Q: A glutamate on a helix of the target, a Bradyrhizobium phage tail assembly protein, faces the nanobody's CDR2 loop. Here are the sequences, each numbered sequentially rather than by an antibody scheme.

Target: MSDTKFKLSKALQTHSGEVSELTLKEPTARLFVAHGEPFKIRVITNADESQNVEYDFDNAKMVKFLAGMVEPKVDDLIIGGLRASDYLSLRMRAAEVIIGITGTDPTQPSAA

Starting binder: EVQLVESGGGLVQAGGSLRLSCVASGINFSLLVLAWYRQPPGNERDWVATIGPLMERDADSVKGRFTVSRDNAKNTLYLQMNSLEPEDTATYYCWDKTLGIWGQGTLVTVSS

Computed backbone of the complex, before any changes:
């Protein structure tokens, strides 16, 4: 399993002290069962027929996922205290972990 | 329609270098999670590298020799292959993990 380190631009204050770096871990199935899907991927077709991919985040669920994906452990309330720029970067990195940036098995390609 | 087209394959001597390209059409590249796979003759497809908007990983077998990169302005994914070995001989495919779309592949032959 791959770990991904993320340095915070502004440290978090926790019961255990100041945290300035978080490591992202792969989520377990429990997070999906407990909270559902933290984001959806949408394909947008523009008037000129070009397409874009958009990530439609559920921020409340994403905060729950982040609380379950980071080390050192911080709860979702503490995650909510992140500087917005740190949160936006971290949620995108978490989405990449979920899609499988940490490793790919050939049996994971689309059902096609 | 969304298509991925690989190019840059060919015949190269062991120890040499080659740069593969994968151009996406019909979609904005910037938010895709993309990967390179390779299929050696008579074998199954093997994962080579994955790159998302913020993060990248590569297989241990190519670590330090291959570099994945992307140019979002050109809608192009790259694989720089250095210190090539005969065992790197394969058809190389790009794959859009976000939408589950494969390219057609480009053949790389490394002669001893």
């Amino acid at each position: 399993m791959s770990d991904t380190k993320f340095k915070l631009s502004k440290a978090l204050q926790t019961h255990s002290g100041e945290v300035s770096e978080l490591t992202l871990k792969e989520p377990t199935a429990r997070l999906f069962v407990a909270h559902g899907e933290p984001f959806k991927i949408r394909v947008i077709t523009n008037a000129d027929e070009s397409q874009n991919v958009e990530y439609d985040f559920d921020n409340a669920k994403m905060v729950k996922f982040l609380a379950g994906m980071v080390e050192p452990k911080v709860d979702d309330l503490i995650i909510g205290g992140l500087r917005a720029s740190d949160y936006l970067s971290l949620r995108m990195r978490a989405a990449e972990v979920i899609i499988g940036i940490t490793g790919t098995d050939p049996t994971q390609p689309s059902a096609a | 329609e969304v298509q991925l087209v690989e190019s840059g394959g060919g015949l190269v001597q062991a120890g040499g270098s080659l740069r593969l390209s994968c151009v996406a059409s019909g979609i904005n590249f910037s938010l895709l999670v993309l990967a390179w796979y390779r299929q050696p003759p008579g074998n199954e497809r093997d994962w080579v590298a994955t790159i998302g908007p913020l993060m990248e990983r590569d297989a241990d077998s190519v670590k330090g020799r291959f570099t994945v990169s992307r140019d979002n302005a050109k809608n192009t994914l790259y694989l720089q292959m250095n210190s090539l070995e005969p065992e790197d001989t394969a058809t190389y495919y790009c794959w859009d993990k976000t939408l589950g779309i494969w390219g057609q592949g480009t053949l790389v032959t490394v002669s001893s």

Where do the answers come from?

A: Every structure and effect is computed, not measured, and reflects how a modelled interface is rated.

Q: The first round is I51->F in CDR2, where the isoleucine has no stable target contact. Does it weaken or strengthen predicted binding?

A: It weakens it, and no reliable bound arrangement emerges. The ring may disturb the loop's support, though contacts cannot show this.

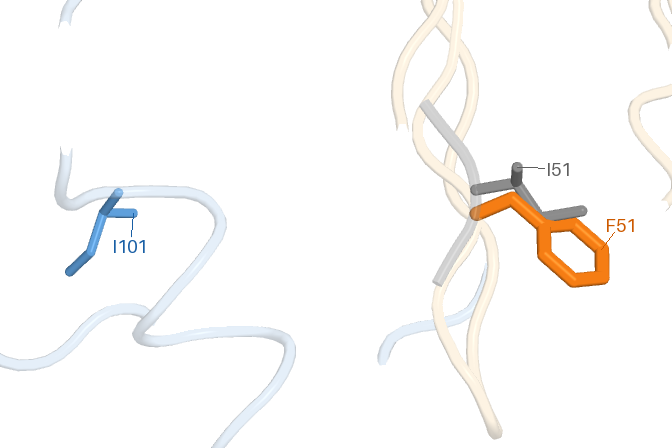
Binder I51->F beside target I101, with the old side chain gray, the new one orange and target residues blue. The close-ups each come from a single predicted structure, whose polar contacts are dashed; a bond that most other predictions lack is treated as absent in the text.

Q: E56, also in CDR2, has no lasting target contact either. What consequence does E56->W have?

A: Predicted binding becomes stronger, and this is now the best design so far. The tryptophan rests against target M1 and S2, and its backbone hydrogen-bonds with S2. A nonpolar residue probably settles against the target's N-terminus more readily than a charged one.

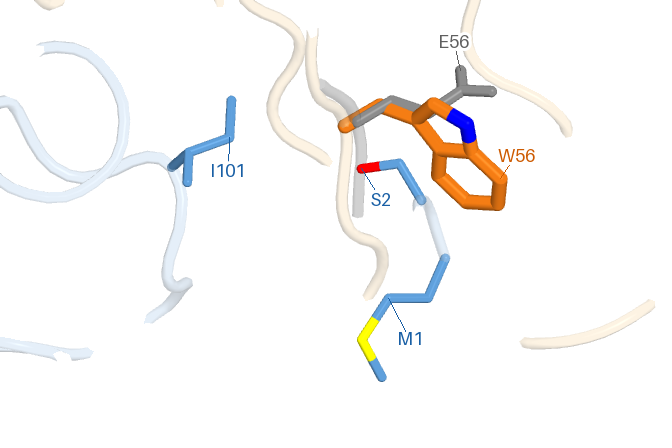
Binder E56->W with target M1, S2 and I101.

Q: Binder R57 lies against target M1 and T102. Following R57->Y, how does the binder compare with the best design so far?

A: It is predicted to bind worse. The tyrosine only grazes target E96, V97 and I101, so a stiff ring seems a poor replacement for arginine's flexible reach.

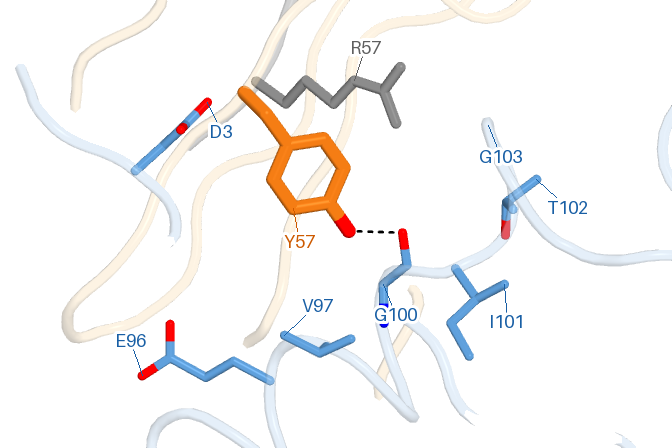
Binder R57->Y with target D3, E96, V97 and G100 to G103.

Q: Binder L54 touches target M92, R93 and E96, and its backbone hydrogen-bonds to E96. Does L54->Q weaken or strengthen binding?

A: Neither; the prediction is steady, so leucine stays. Glutamine keeps the backbone bond, touches target S89, M92 and R93, and hydrogen-bonds to R93. The polar gain may just offset lost nonpolar packing.

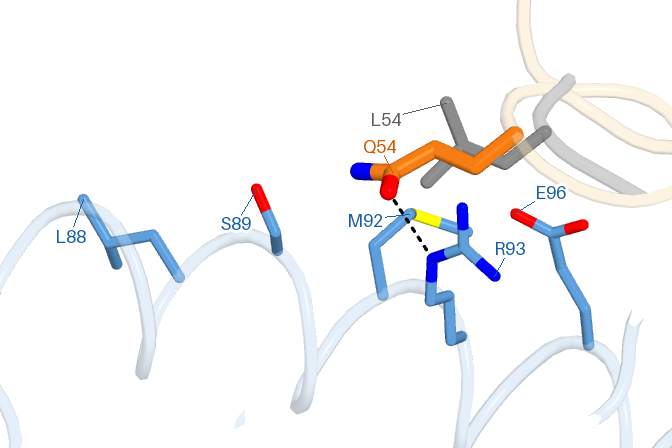
Binder L54->Q with target L88, S89, M92, R93 and E96.

Q: What does R57->P do, replacing that same arginine against target M1 and T102?

A: Predicted binding becomes much weaker. Proline makes no stable contact and the binder shifts. Its M55 loses target T4 and V97, and its W56 loses M1, despite new contacts from its L31 and V33. Proline probably distorts the loop besides removing arginine's reach.

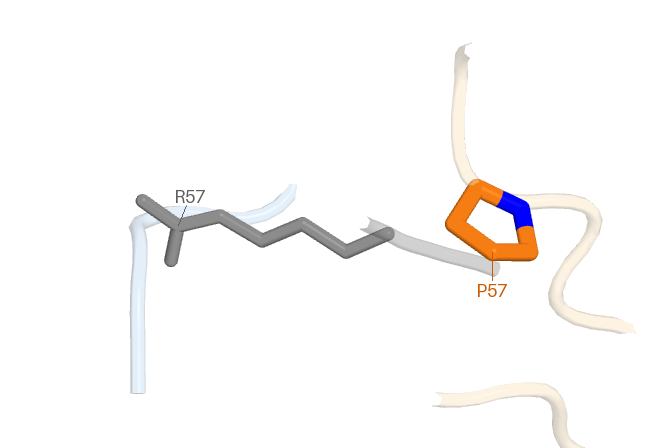
Binder R57->P, with the old binder laid onto the new pose and no target residue close enough to draw.

Q: Binder P53 sits against target M92 and E96. How does P53->N compare with the best design so far?

A: It binds worse in the model. Its backbone hydrogen-bonds to target E96, but the proline's packing goes, and binder M55 loses target T4 and R93. The ring may hold CDR2 in a shape that fits the helix.

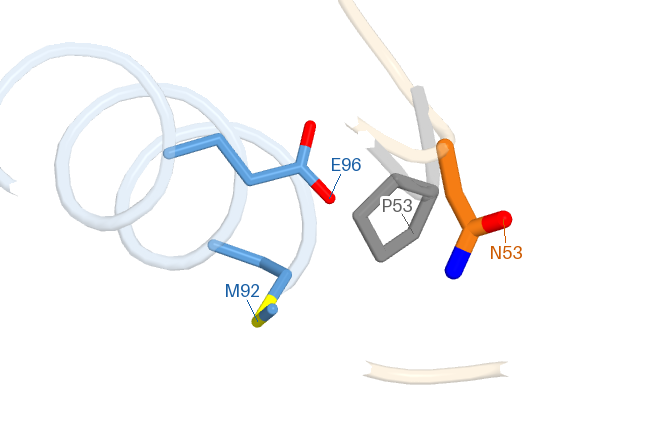
Binder P53->N with target M92 and E96.

Q: Binder G52 just brushes target E96 and I101. Does G52->Y weaken or strengthen predicted binding?

A: It weakens it greatly. Tyrosine reaches target E96, I99 and G100, but the binder moves, and its L32, P53 and M55 lose target V53, M92 and T4 respectively. There seems to be no room for a large side chain.

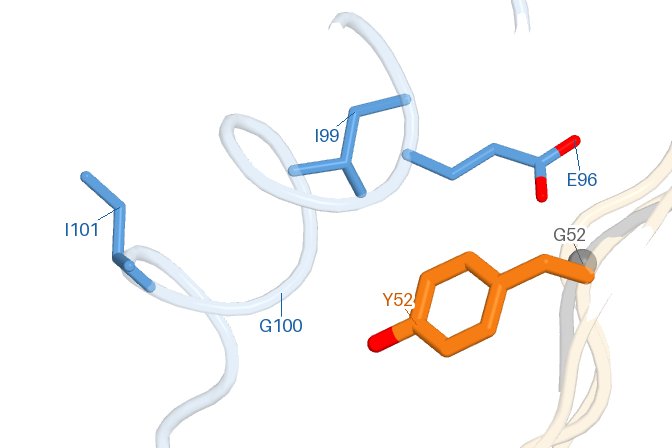
Binder G52->Y with target E96, I99, G100 and I101.

Q: What consequence does P53->Q have, at the proline that meets target M92 and E96?

A: Modelled binding becomes weaker. As with asparagine, the backbone bonds to target E96, the ring's packing disappears, and binder T98 loses target V53. A longer amide evidently cannot stand in for the ring either.

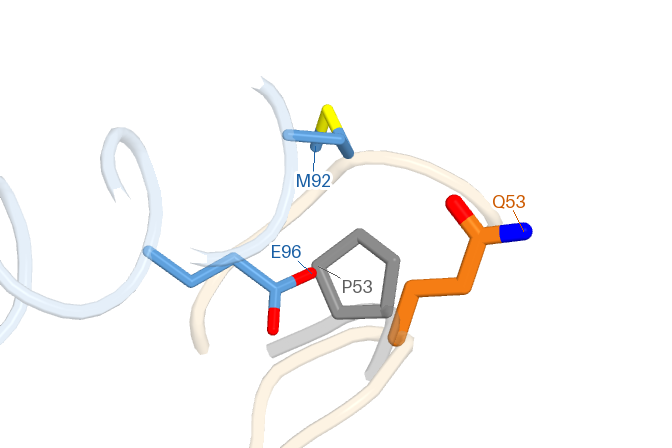
Binder P53->Q with target M92 and E96.

Q: In CDR1, the backbone of L31 hydrogen-bonds to target Y55. How does the binder compare following L31->N?

A: It is predicted to bind better and becomes the best design so far. Asparagine keeps that bond, nestles against target V53 and Y55, and hydrogen-bonds to the V53 backbone. An exposed strand edge offers polar partners that leucine's side chain cannot use, which likely explains the gain.

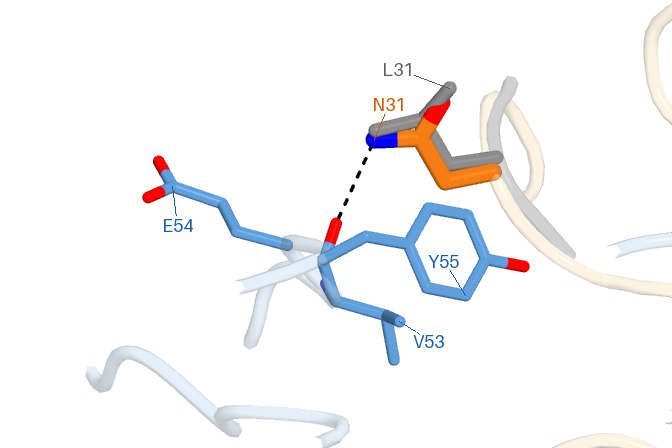
Binder L31->N with target V53, E54 and Y55.

Q: Binder W56 covers target M1 and S2, with backbone bonds to S2. Does W56->L weaken or strengthen binding?

A: Neither, by prediction, so tryptophan stays. Leucine trades those contacts for a backbone hydrogen bond to target D3, and binder L54 loses its packing against E96. The target's N-terminus seems adaptable.

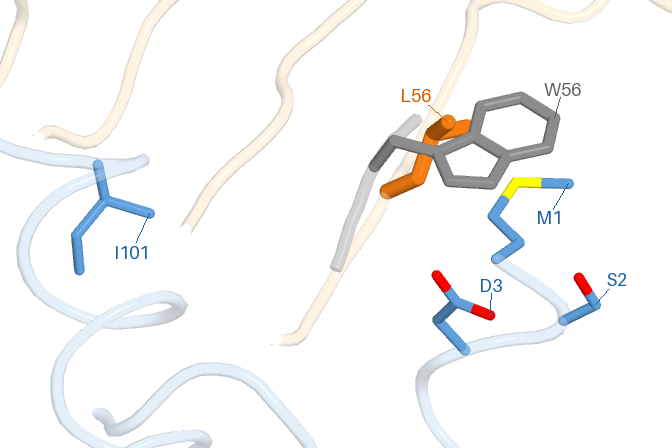
Binder W56->L with target M1, S2, D3 and I101.

Q: G26 in CDR1 pairs backbone to backbone with target Q51. What follows from G26->L?

A: Predicted binding is essentially unchanged, and glycine stays. The pairing persists and leucine adds contact with target S50, suggesting that the backbone does the work here.

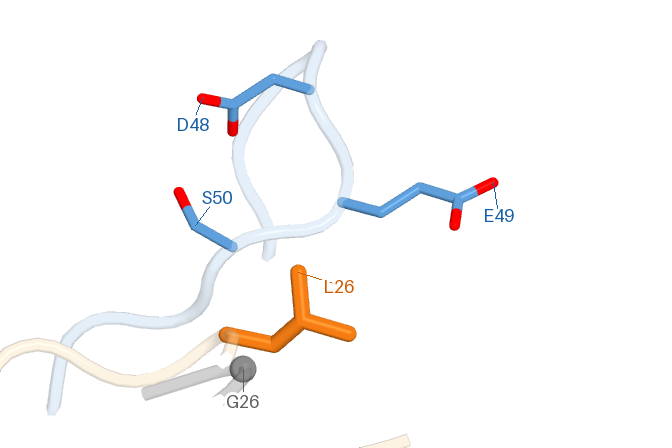
Binder G26->L with target D48, E49 and S50.

Q: Again replacing the tryptophan on target M1 and S2, how does W56->I compare with the best design so far?

A: It is expected to bind comparably and is not kept. Like leucine, isoleucine bonds through its backbone to target D3. The earlier gain may therefore owe more to replacing glutamate with something nonpolar than to the aromatic ring.

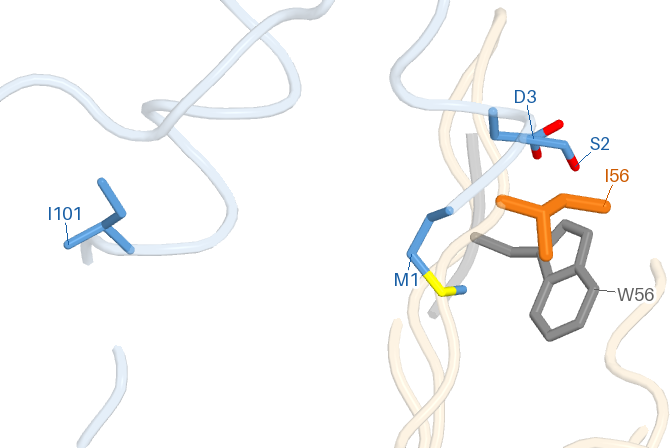
Binder W56->I with target M1, S2, D3 and I101.

Q: Does G52->K, at the glycine skimming target E96 and I101, weaken or strengthen predicted binding?

A: It weakens it sharply, leaving no dependable docked arrangement. Lysine could in principle pair with the target's glutamate, but as with tyrosine, lack of space probably dominates.

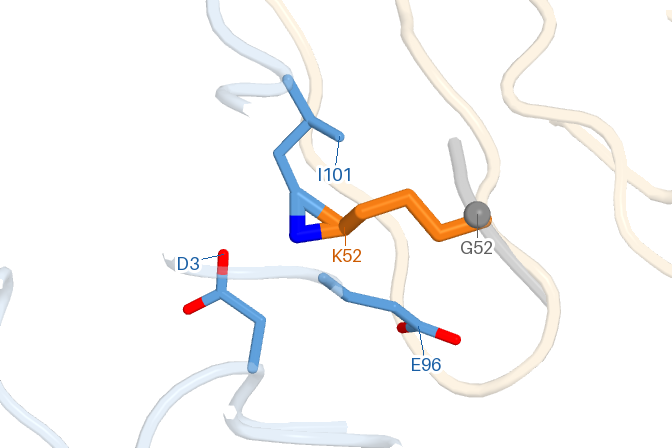
Binder G52->K with target D3, E96 and I101.

Q: T98 in CDR3 leans on target I41 and V53. What consequence does T98->I have?

A: Predicted binding becomes stronger, giving a new best design so far. Isoleucine touches the same residues, and probably suits these hydrophobic partners better by replacing a hydroxyl with hydrocarbon. Other contacts adjust too: binder W56 gains a hydrogen bond to target S2, and binder K97 moves from target G100 to I99.

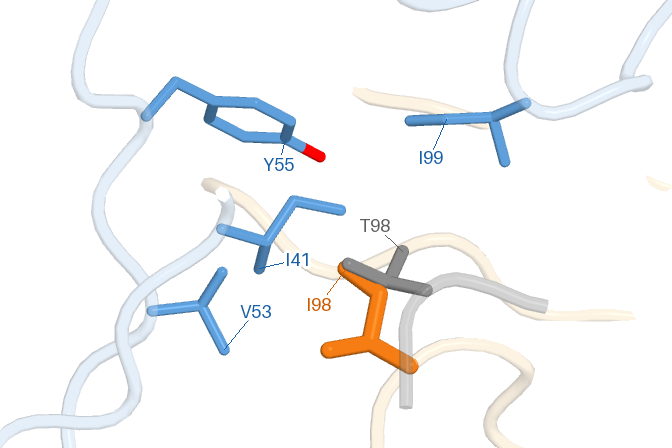
Binder T98->I with target I41, V53, Y55 and I99.

Q: How does the binder compare following P53->I, at the proline against target M92 and E96?

A: It is predicted to bind worse. Isoleucine touches target Y55 and M92 and bonds through its backbone to E96, while binder W56 loses its new bond to S2. Since polar and hydrophobic replacements all fall short, proline's shape and rigidity probably matter most.

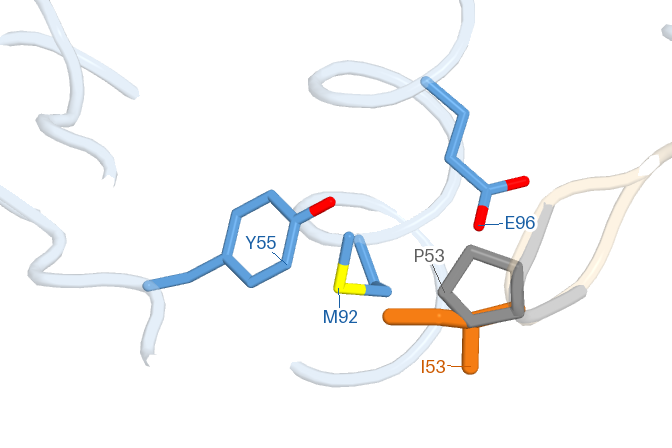
Binder P53->I with target Y55, M92 and E96.

Q: Binder N28 pairs its backbone with target Q51 and touches N52. Does N28->D weaken or strengthen binding?

A: Neither; modelled binding holds level, and asparagine stays. The N52 contact goes but the pairing survives, again pointing to the backbone.

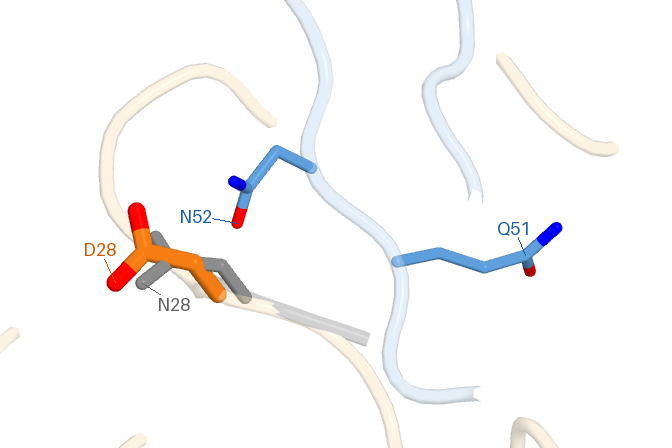
Binder N28->D with target Q51 and N52.

Q: Which design is best overall?

A: The one carrying L31->N/E56->W/T98->I. It is predicted to bind far better than the start, with a confidently modelled interface.

Final binder: EVQLVESGGGLVQAGGSLRLSCVASGINFSNLVLAWYRQPPGNERDWVATIGPLMWRDADSVKGRFTVSRDNAKNTLYLQMNSLEPEDTATYYCWDKILGIWGQGTLVTVSS

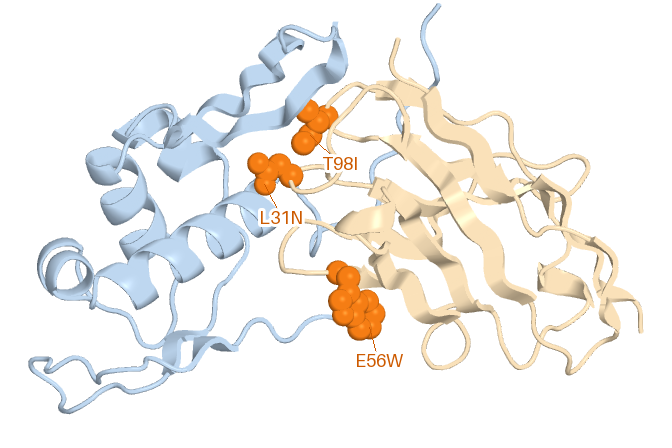
The final complex, with the target pale blue, the binder pale orange and the side chains that differ from the start as orange spheres.

Q: What does this target want from a binder?

A: Along the target's strand from Q51 to Y55, the predictions favor backbone pairing from binder positions 26 and 28, and an asparagine at 31 that bonds to the strand edge. Beside it, target I41 and V53 favor a hydrophobic side chain at binder position 98.

On the helix, target E96 takes backbone hydrogen bonds from binder positions 54 and 55, with M55 packing broadly around it. The predictions favor glycine at 52 and proline at 53, while 54 accepts leucine or glutamine. Toward the target's N-terminus, they favor a sizeable nonpolar residue at binder position 56, followed by arginine, which in the final model hydrogen-bonds to the backbone of target T102 and G103.

They disfavor phenylalanine at binder position 51, bulk at 52, replacing the proline at 53, glutamate at 56, and tyrosine or proline at 57.